# Side-chain swaps in a minibinder against TrmO

The target was the bacterial tRNA (N6-threonylcarbamoyladenosine(37)-N6)-methyltransferase TrmO. The site consisted largely of loops, with contributions from strands and helices, and mixed aromatic, aliphatic and charged side chains.

Target sequence: METTFQVSAIGKVKLLSGKKVILLESKYLAGLTQIEGFSHLQILWWAHLTDNPQNREKLIAEKLFKNAPDITGIFCTRSPVRPNPIMISTIKVERVDTDKGIIHTPFIDAETDSPVLDIKPYFPMERVKNCKVPKWFDHWPKWAEDSVDFDWSNEINFG

Starting binder, 79 residues with four helices: SQEKGKKLLKRVRAKAKEAEDAGAGESLVSLQQAAAFVEHFIKNQLNKKQAAKLVEKFQFILTLSALMLFKETIEIAPN

Co-folded model of the target and the binder:
Amino acid sequence: METTFQVSAIGKVKLLSGKKVILLESKYLAGLTQIEGFSHLQILWWAHLTDNPQNREKLIAEKLFKNAPDITGIFCTRSPVRPNPIMISTIKVERVDTDKGIIHTPFIDAETDSPVLDIKPYFPMERVKNCKVPKWFDHWPKWAEDSVDFDWSNEINFG
Amino acid sequence: SQEKGKKLLKRVRAKAKEAEDAGAGESLVSLQQAAAFVEHFIKNQLNKKQAAKLVEKFQFILTLSALMLFKETIEIAPN
Repeated sequence: METTFQVSAIGKVKLLSGKKVILLESKYLAGLTQIEGFSHLQILWWAHLTDNPQNREKLIAEKLFKNAPDITGIFCTRSPVRPNPIMISTIKVERVDTDKGIIHTPFIDAETDSPVLDIKPYFPMERVKNCKVPKWFDHWPKWAEDSVDFDWSNEINFG
Repeated sequence: SQEKGKKLLKRVRAKAKEAEDAGAGESLVSLQQAAAFVEHFIKNQLNKKQAAKLVEKFQFILTLSALMLFKETIEIAPN
């Protein structure tokens, strides 16, 4: 017997003047009180465009990188294709229009109309010193900015 | 289809630049990986079946935005 839970979207990703924003339903606007003091927020959203019964059954990823094991579990990935397509994006806040419930950001990796489930602040203490990954990722860039010169075509197992 | 692939690659790289400028590190890496996939698609002249197989295999390492761009290879590939 599966335990199920009910959640309701609190807003959605919208396109405004060519840029994606987080738009909250009016019911939840009070939740933005004092939020402007955070430079970064974690947006939890639903990957509705890839949500179907077949994708929810996916638990195994085949060998994706040349030095990786032949299979890995879906929970070793950030893929939208997963049992519950809950996504998390850390965004930079440009500004918040609290009266209209709009959070402006330079970038969020979610499609327009993606339902937003929750918003959490990002605190500096969430940074983990000396975090480790499996050994086949030891040569990957340690910071995203270092990846601009990394040869992903040579890392990926195309077949 | 080669021209459509090159246009797609340009769009993916432009999106990666947006992510870079915004400091969106996970998205930047995912978009760089998607660009590598599109380059592979172009270089090897993949057909729809081959493109679909790559999308199915690699959907697990891409963020949603990158995945949606990579899925376009199926639409533009020859039969």

All structures and changes in binding described here were computed, and none was measured. Each variant was made from the current lead, initially the starting binder, and compared with it. Swaps were carried forward only when a variant became the lead.

## 1. E18A + E20N + A24L + L54M

Binder Glu18 in helix 1 and Ala24 in the following loop lay against target Phe107, while binder Glu20 and Leu54 grazed target Val148 and Phe158, respectively. The variant showed reduced predicted binding. It could not be placed reliably on the target, leaving the cause unclear.

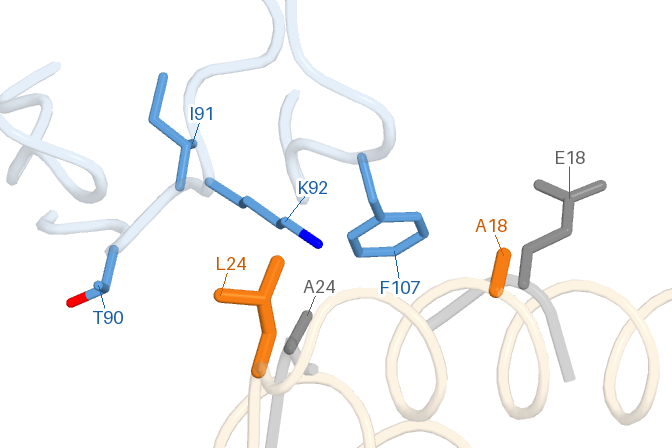
A24L and E18A near target Ile91 and Phe107, with old side chains gray, new ones orange and target residues blue. Dashes in these pictures mark polar contacts in a single prediction; the text follows the consensus of the predictions, so the two can differ.

## 2. A22I + Q33Y + H40Y

Binder Ala22 touched target Pro106 and Phe107; in helix 2, Gln33 met target Trp152 and His40 met target Phe158. Modelled binding after these swaps deteriorated. No dependable complex emerged, so crowding by the larger side chains remained a conjecture.

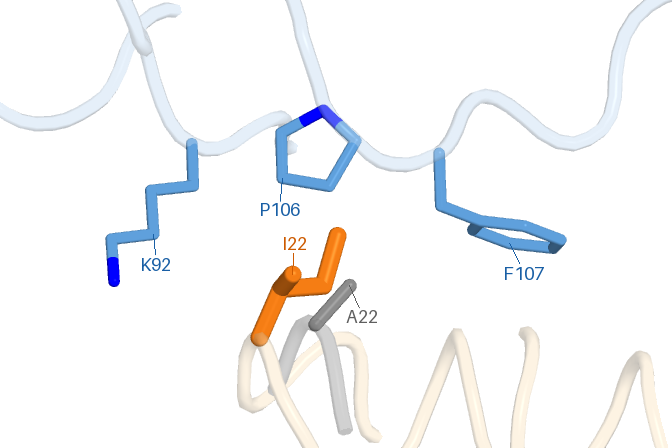
A22I beside target Lys92, Pro106 and Phe107.

## 3. L64H

Binder Leu64, in helix 4, contacted target Trp45, Ala47, Pro80 and Glu111. L64H, compared with the current lead, was predicted to preserve affinity and was not retained. Histidine touched target Trp45 and Ala110, and its backbone hydrogen-bonded to target Asp109, perhaps offsetting the packing it gave up.

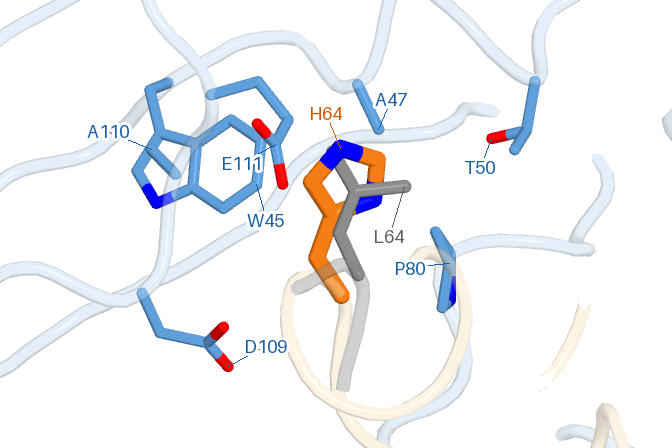
L64H among target Trp45, Pro80, Asp109 and Glu111.

## 4. E20F + A22G + Q33M + H40Y

Binder Glu20 grazed target Val148, Ala22 met target Pro106 and Phe107, and Gln33 and His40 rested on target Trp152 and Phe158, respectively. The variant showed improved predicted binding and became the lead.

Binder Met33 reached target Phe65, Trp140, Trp152 and Ile156, a hydrophobic cluster suited to a flexible, nonpolar chain. Binder Phe20 covered target Ala144 and Glu145, Tyr40 stayed on target Phe158, and Gly22 made little contact. Greater nonpolar burial probably helped, although no swap was isolated.

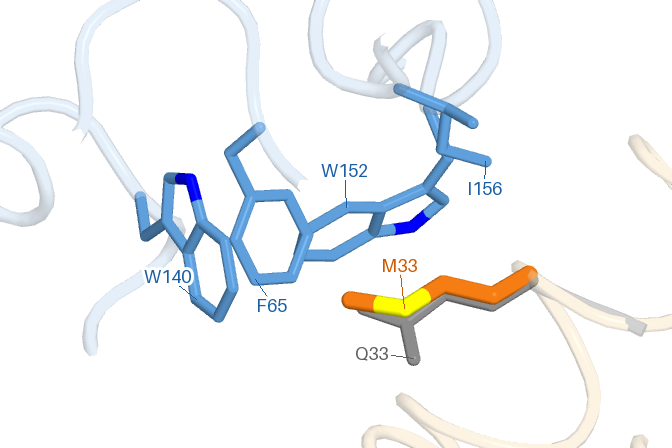
Q33M with target Phe65, Trp140, Trp152 and Ile156.

## 5. Q32R + F60Y + L62I

Binder Gln32 hydrogen-bonded to target Ser147 and Trp152. In helix 3, Phe60 sat among target Lys58, Ala61, Ile74 and Val81, while binder Leu62 skimmed the target's Arg78–Pro80 loop. Computed binding after these swaps deteriorated.

Binder Arg32 kept only the hydrogen bond to target Ser147, Tyr60 preserved the ring's packing and added a backbone bond to target Thr77, and Ile62 remained peripheral. Losing the bond to target Trp152 may have contributed.

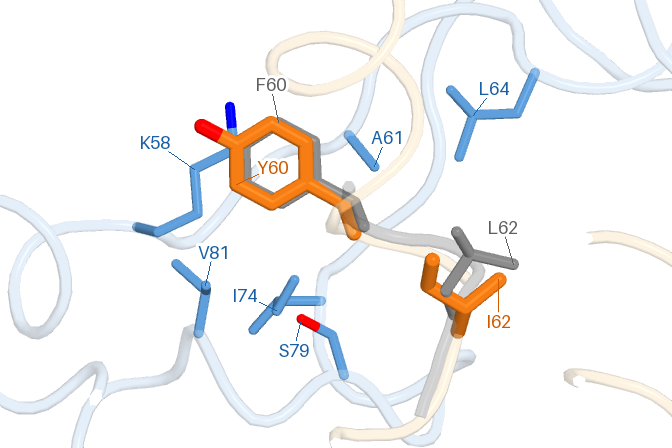
F60Y and L62I near target Lys58, Ile74, Ser79 and Val81.

## 6. D21P + A36R + F60K + I61L

Binder Asp21 brushed target Lys92, Ala36 met target Ser153, Phe60 occupied the pocket around target Ile74, and Ile61 touched target Leu64 and Phe65. The swaps were predicted to reduce affinity greatly. No reliable pose was obtained; proline within a helix and a charge in a largely nonpolar pocket were both plausible liabilities.

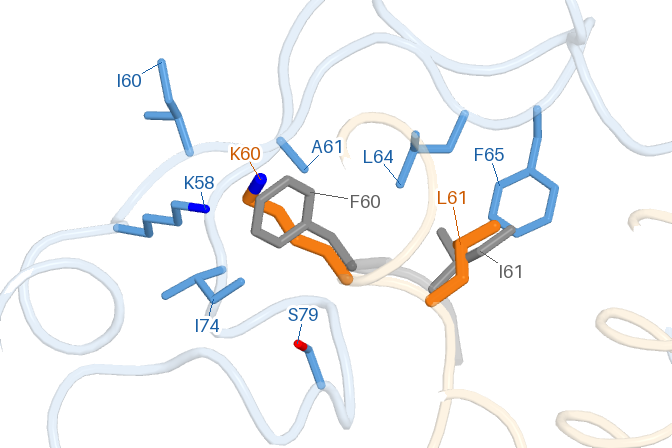
F60K and I61L near target Ala61, Leu64, Phe65 and Ile74.

## 7. A19M + D21W + L62K

Binder Ala19 lay against target Phe107, whereas Asp21 and Leu62 only skirted target Lys92 and Arg78–Pro80, respectively. The variant showed sharply reduced predicted binding. Its placement was too uncertain for contacts to explain the loss, though added bulk on helix 1 or lysine near target Arg78 might have interfered.

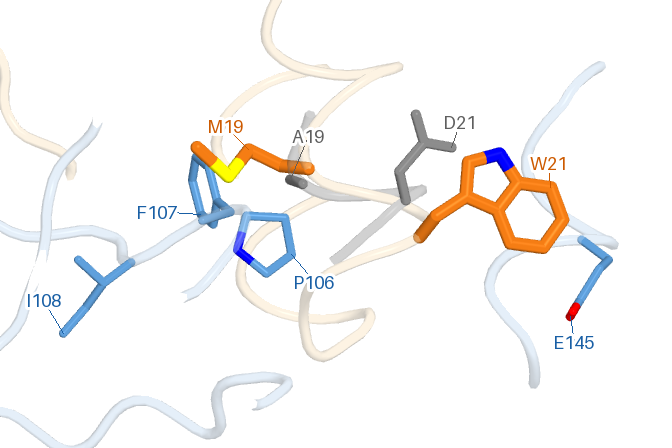
A19M and D21W, overlaid on the earlier design's pose, near target Pro106, Phe107 and Glu145.

## 8. F58Q

Binder Phe58, in helix 3, contacted target Leu64, Ile156, Asn157 and Phe158. Modelled binding after F58Q improved, and the swap was carried forward.

Glutamine still touched target Leu64 and hydrogen-bonded to the backbone of target Lys63 and Asn157. Bridging two loops through groups that a phenyl ring cannot satisfy probably outweighed the lost packing and the hydrogen bonds lost by binder Lys57 and Gln59.

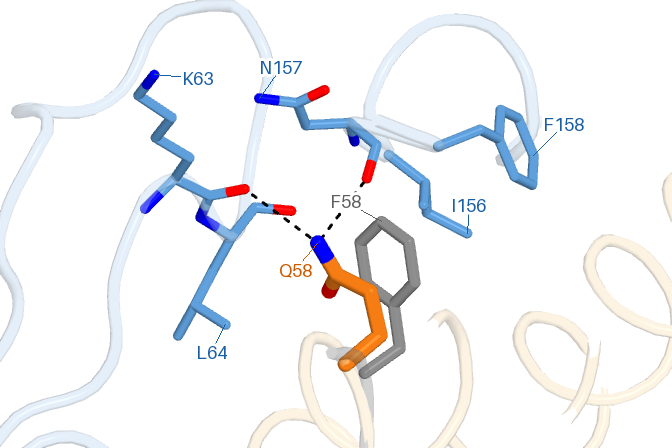
F58Q with target Lys63, Leu64, Asn157 and Phe158.

## 9. S27T

Binder Ser27, early in helix 2, touched target Phe107 and hydrogen-bonded to target Asp109. S27T, compared with the current lead, was predicted to reduce affinity. Threonine kept the packing but lost the hydrogen bond, possibly because its methyl group reoriented the hydroxyl. In this setting, a new backbone bond from binder Leu64 to target Asp109 apparently did not compensate.

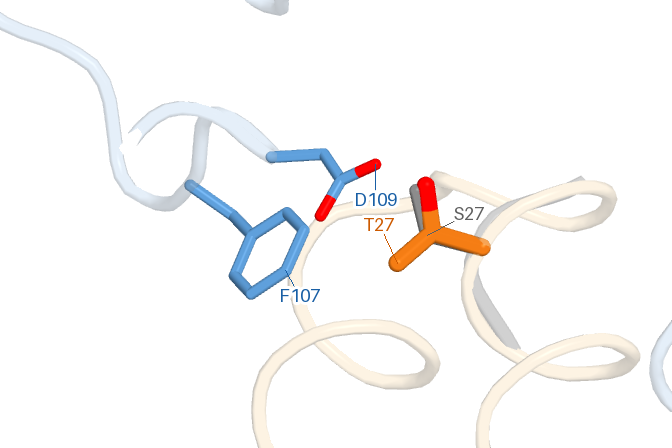
S27T beside target Phe107 and Asp109.

## 10. S27A + Q45N + L64D + S65A

Binder Ser27 and Ser65 hydrogen-bonded to target Asp109, Leu64 contacted target Trp45, Pro80, Ala110 and Glu111, and binder Gln45 had no steady partner. The variant showed reduced predicted binding.

Both hydroxyl bonds disappeared, although binder Ala65 kept its backbone bond. Binder Asp64 touched target Trp45 but lay near target Glu111. Removing donors and adding negative charge probably suited this acidic patch poorly.

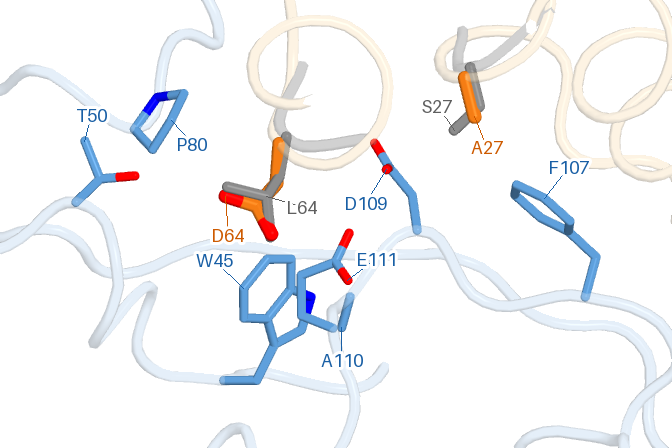
L64D and S27A near target Trp45, Phe107, Asp109 and Glu111.

## 11. G22W + A24L + K57R + T63W

Binder Gly22 and Lys57 made only glancing contacts, Ala24 touched target Phe107, and loop residue Thr63 hydrogen-bonded to target Asp109. Computed binding after these swaps deteriorated markedly.

Binder Trp22 reached target Lys92 and Pro106, Leu24 added target Ile91, and Arg57 bonded to the backbone of target Lys63, Asn157 and Phe158. However, binder Trp63 lacked threonine's hydrogen bond, and binder Lys15 and Glu18 left target Phe107. The added bulk may have disturbed more valuable contacts than it created.

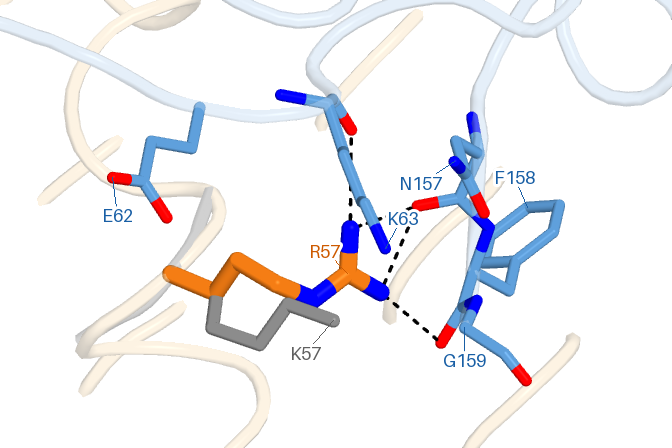
K57R near target Lys63, Asn157 and Phe158.

## 12. A24D + S27T + T73I

Binder Ala24 and Ser27 touched target Phe107, the serine also bonding to target Asp109; binder Thr73 in helix 4 had no stable contact. The swaps were predicted to enhance affinity, and all three entered the lead.

Binder Asp24 stayed on target Phe107, Thr27 again lacked the bond to target Asp109, and binder Ile73 remained unengaged. Since S27T alone had been unfavorable, the gain presumably depended on one or both accompanying swaps, but the contacts did not show how.

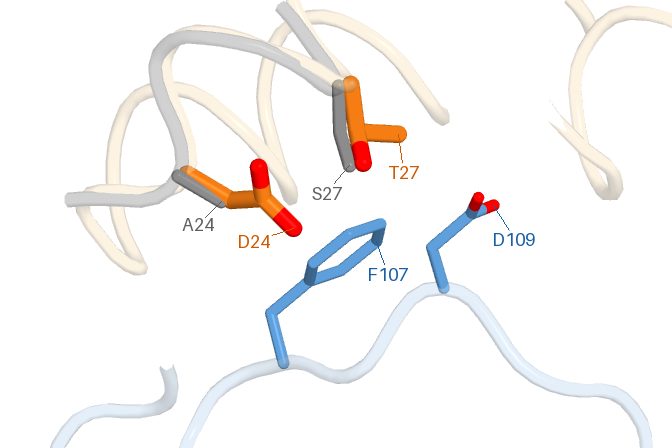
S27T and A24D beside target Phe107 and Asp109.

## 13. F20I + D24I + Q59Y

Binder Phe20 covered target Ala144 and Glu145, Asp24 met target Phe107, and Gln59 brushed target Ser79 and Val81. The variant showed greatly reduced predicted binding. Without a trustworthy pose, a poor fit of the branched isoleucines could not be distinguished from an effect of the tyrosine.

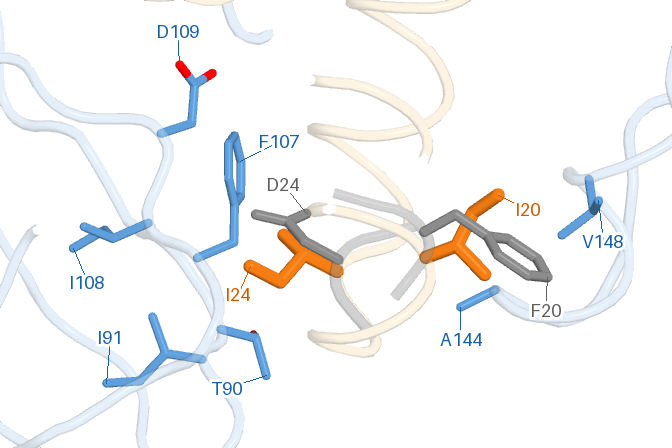
D24I and F20I near target Phe107, Ala144 and Val148.

## 14. K15F + Q32T + F37N + Q59L

Binder Lys15 rested on target Phe107, Gln32 bonded to target Ser147 and Trp152, Phe37 covered target Ile156 and Phe158, and binder Gln59 was peripheral. Modelled binding after these swaps deteriorated sharply.

Binder Phe15 scarcely reached target Phe107, Thr32 lost target Ser147, and Asn37 lost target Ile156. Although binder Leu59 engaged target Ser79 and Val81, the smaller helix 2 side chains may have left too much surface uncovered.

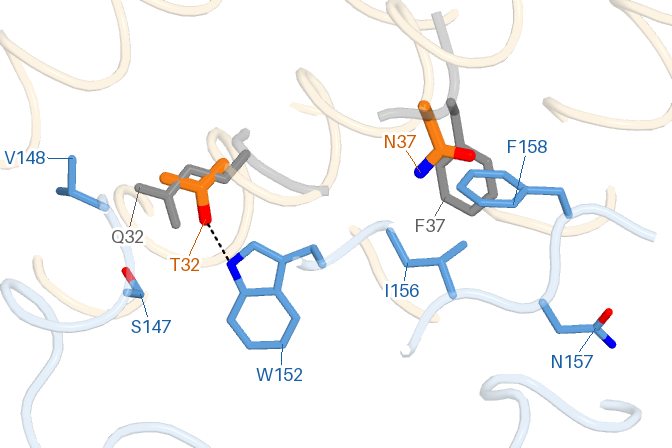
Q32T and F37N with target Ser147, Trp152, Ile156 and Phe158.

## 15. Q59R + F60S + L62K

Binder Phe60 nestled among target Lys58, Ala61, Leu64, Ile74 and Val81, flanked by the binder's lightly engaged Gln59 and Leu62. The swaps were predicted to reduce affinity substantially.

Binder Ser60 retained only target Leu64, Arg59 met target Thr50, and Lys62 stayed peripheral. The binder shifted, withdrawing its Lys15 and Glu18 from target Phe107. Emptying the pocket plausibly removed an anchor.

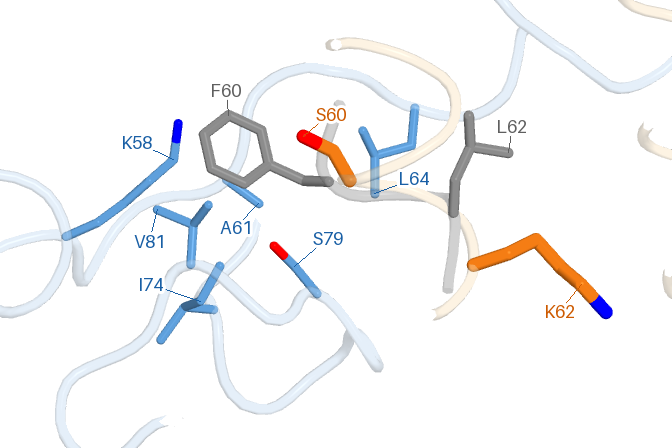
F60S and L62K near target Ala61, Leu64, Ile74 and Val81.

## 16. D24A + T27S + L28F

Binder Asp24 and Thr27 lay against target Phe107, and Leu28 touched target Ala144. The variant showed essentially unchanged predicted binding and was not adopted.

Binder Ser27 regained its bond to target Asp109, and Phe28 extended to target Val148. These gains may have been balanced by binder Thr63 leaving target Arg78 and binder Leu64 losing its backbone bond to target Asp109.

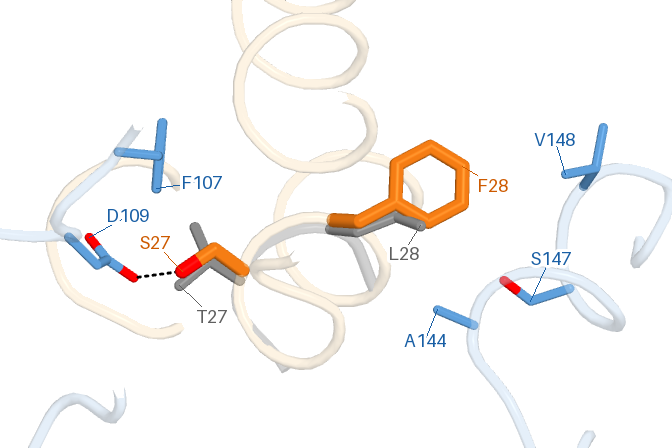
T27S and L28F with target Phe107, Asp109, Ala144 and Val148.

## 17. A19Y + M33Y + L54F + L64N

Binder Ala19 met target Phe107, Met33 occupied the cluster around target Trp140, Leu54 touched target Phe158, and binder Leu64 contacted target Trp45 and Pro80. Computed binding after these swaps deteriorated severely. No pose was dependable, but the three new rings may have overfilled their sites while asparagine offered less nonpolar surface.

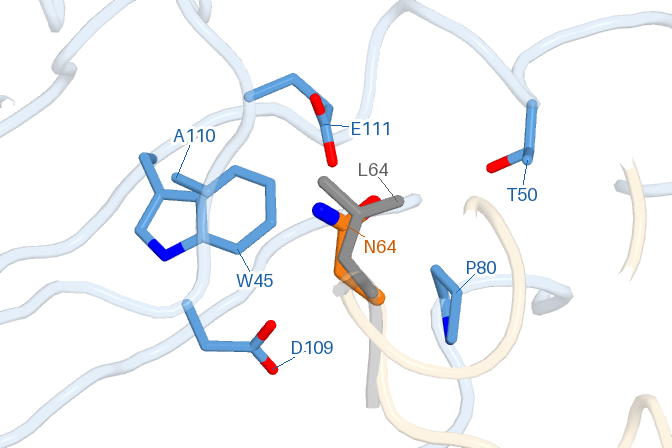
L64N among target Trp45, Pro80, Asp109 and Glu111.

## 18. E26D + A35K + Y40H

In binder helix 2, Glu26 formed a salt bridge with target Arg78, Tyr40 rested on target Phe158, and Ala35 had no regular partner. The swaps were predicted to preserve affinity, leaving the current lead in place. Aspartate kept the salt bridge, histidine kept the ring contact and lysine remained unengaged, which probably explained the tolerance.

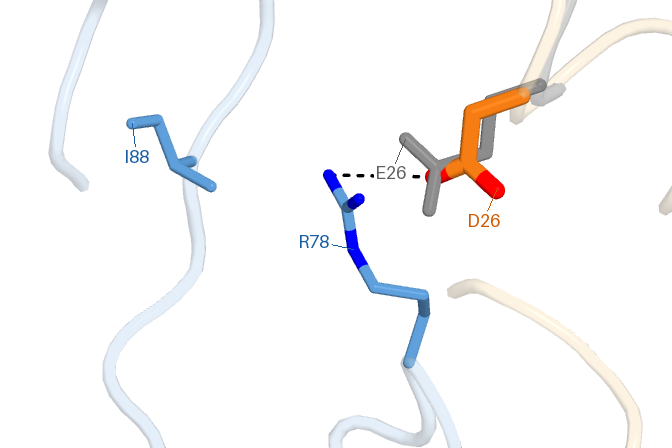
E26D beside target Arg78 and Ile88.

## 19. A19M + L28S + F60L

Binder Ala19 touched target Phe107, Leu28 met target Ala144, and Phe60 filled the pocket around target Ile74. The variant showed much weaker predicted binding.

Binder Met19 stayed on target Phe107, but binder Asp24 and Thr27 lost that ring. Binder Ser28 made no steady contact, and Leu60 no longer reached target Lys58 or Leu64. Crowding at one patch and underfilling at the others may have combined.

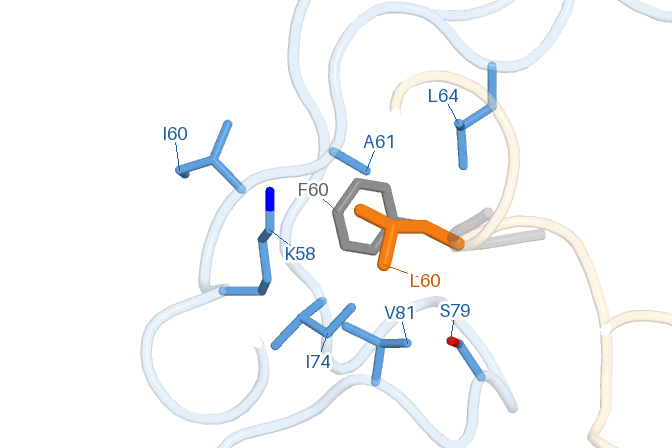
F60L among target Lys58, Ala61, Leu64, Ile74 and Val81.

## The resulting design and the target's preferences

The best design was variant 12, predicted to bind far better than the starting binder, with a confidently modelled interface. It carried E20F + A22G + A24D + S27T + Q33M + H40Y + F58Q + T73I.

Final sequence: SQEKGKKLLKRVRAKAKEAFDGGDGETLVSLQMAAAFVEYFIKNQLNKKQAAKLVEKQQFILTLSALMLFKEIIEIAPN

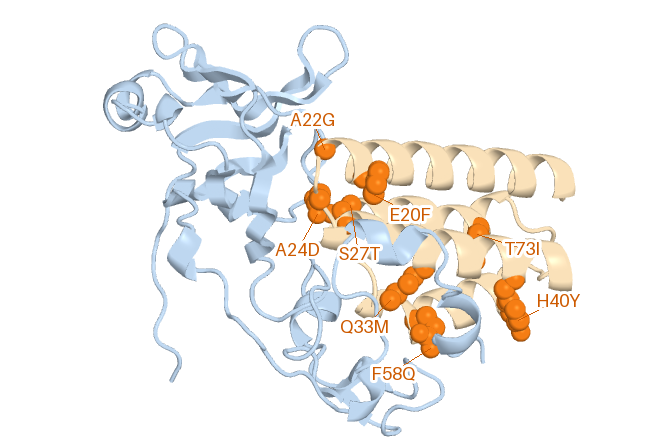
The whole final complex, with the target pale blue, the binder pale orange and side chains differing from the start as orange spheres.

The predictions favored well-fitted nonpolar side chains, although most evidence came from combined swaps. Binder Phe60 filled the pocket lined by target Ala61, Leu64, Ile74 and Val81, and flexible Met33 entered the cluster of target Phe65, Trp140, Trp152 and Ile156. Binder Phe37 covered target Ile156 and Phe158, while binder Phe20 and Leu28 met target Ala144. Small residues at binder positions 19 and 22 appeared to leave room for target Phe107.

The favored polar groups were binder Gln58 against target loop backbone, the only gain traced to a single swap, and binder Gln32 against target Ser147 and Trp152. An acid at binder position 26 paired with target Arg78, and hydroxyls at binder positions 63 and 65 served target Asp109. Histidine was tolerated at binder positions 40 and 64, while the choice of serine or threonine at 27 depended on context.

The predictions argued against shrinking or charging binder position 60, placing tyrosine at 33, shortening 32 and 37, or putting an acid near target Glu111. They also disfavored variants with bulky residues at binder positions 19, 22 or 24, even when these made new contacts.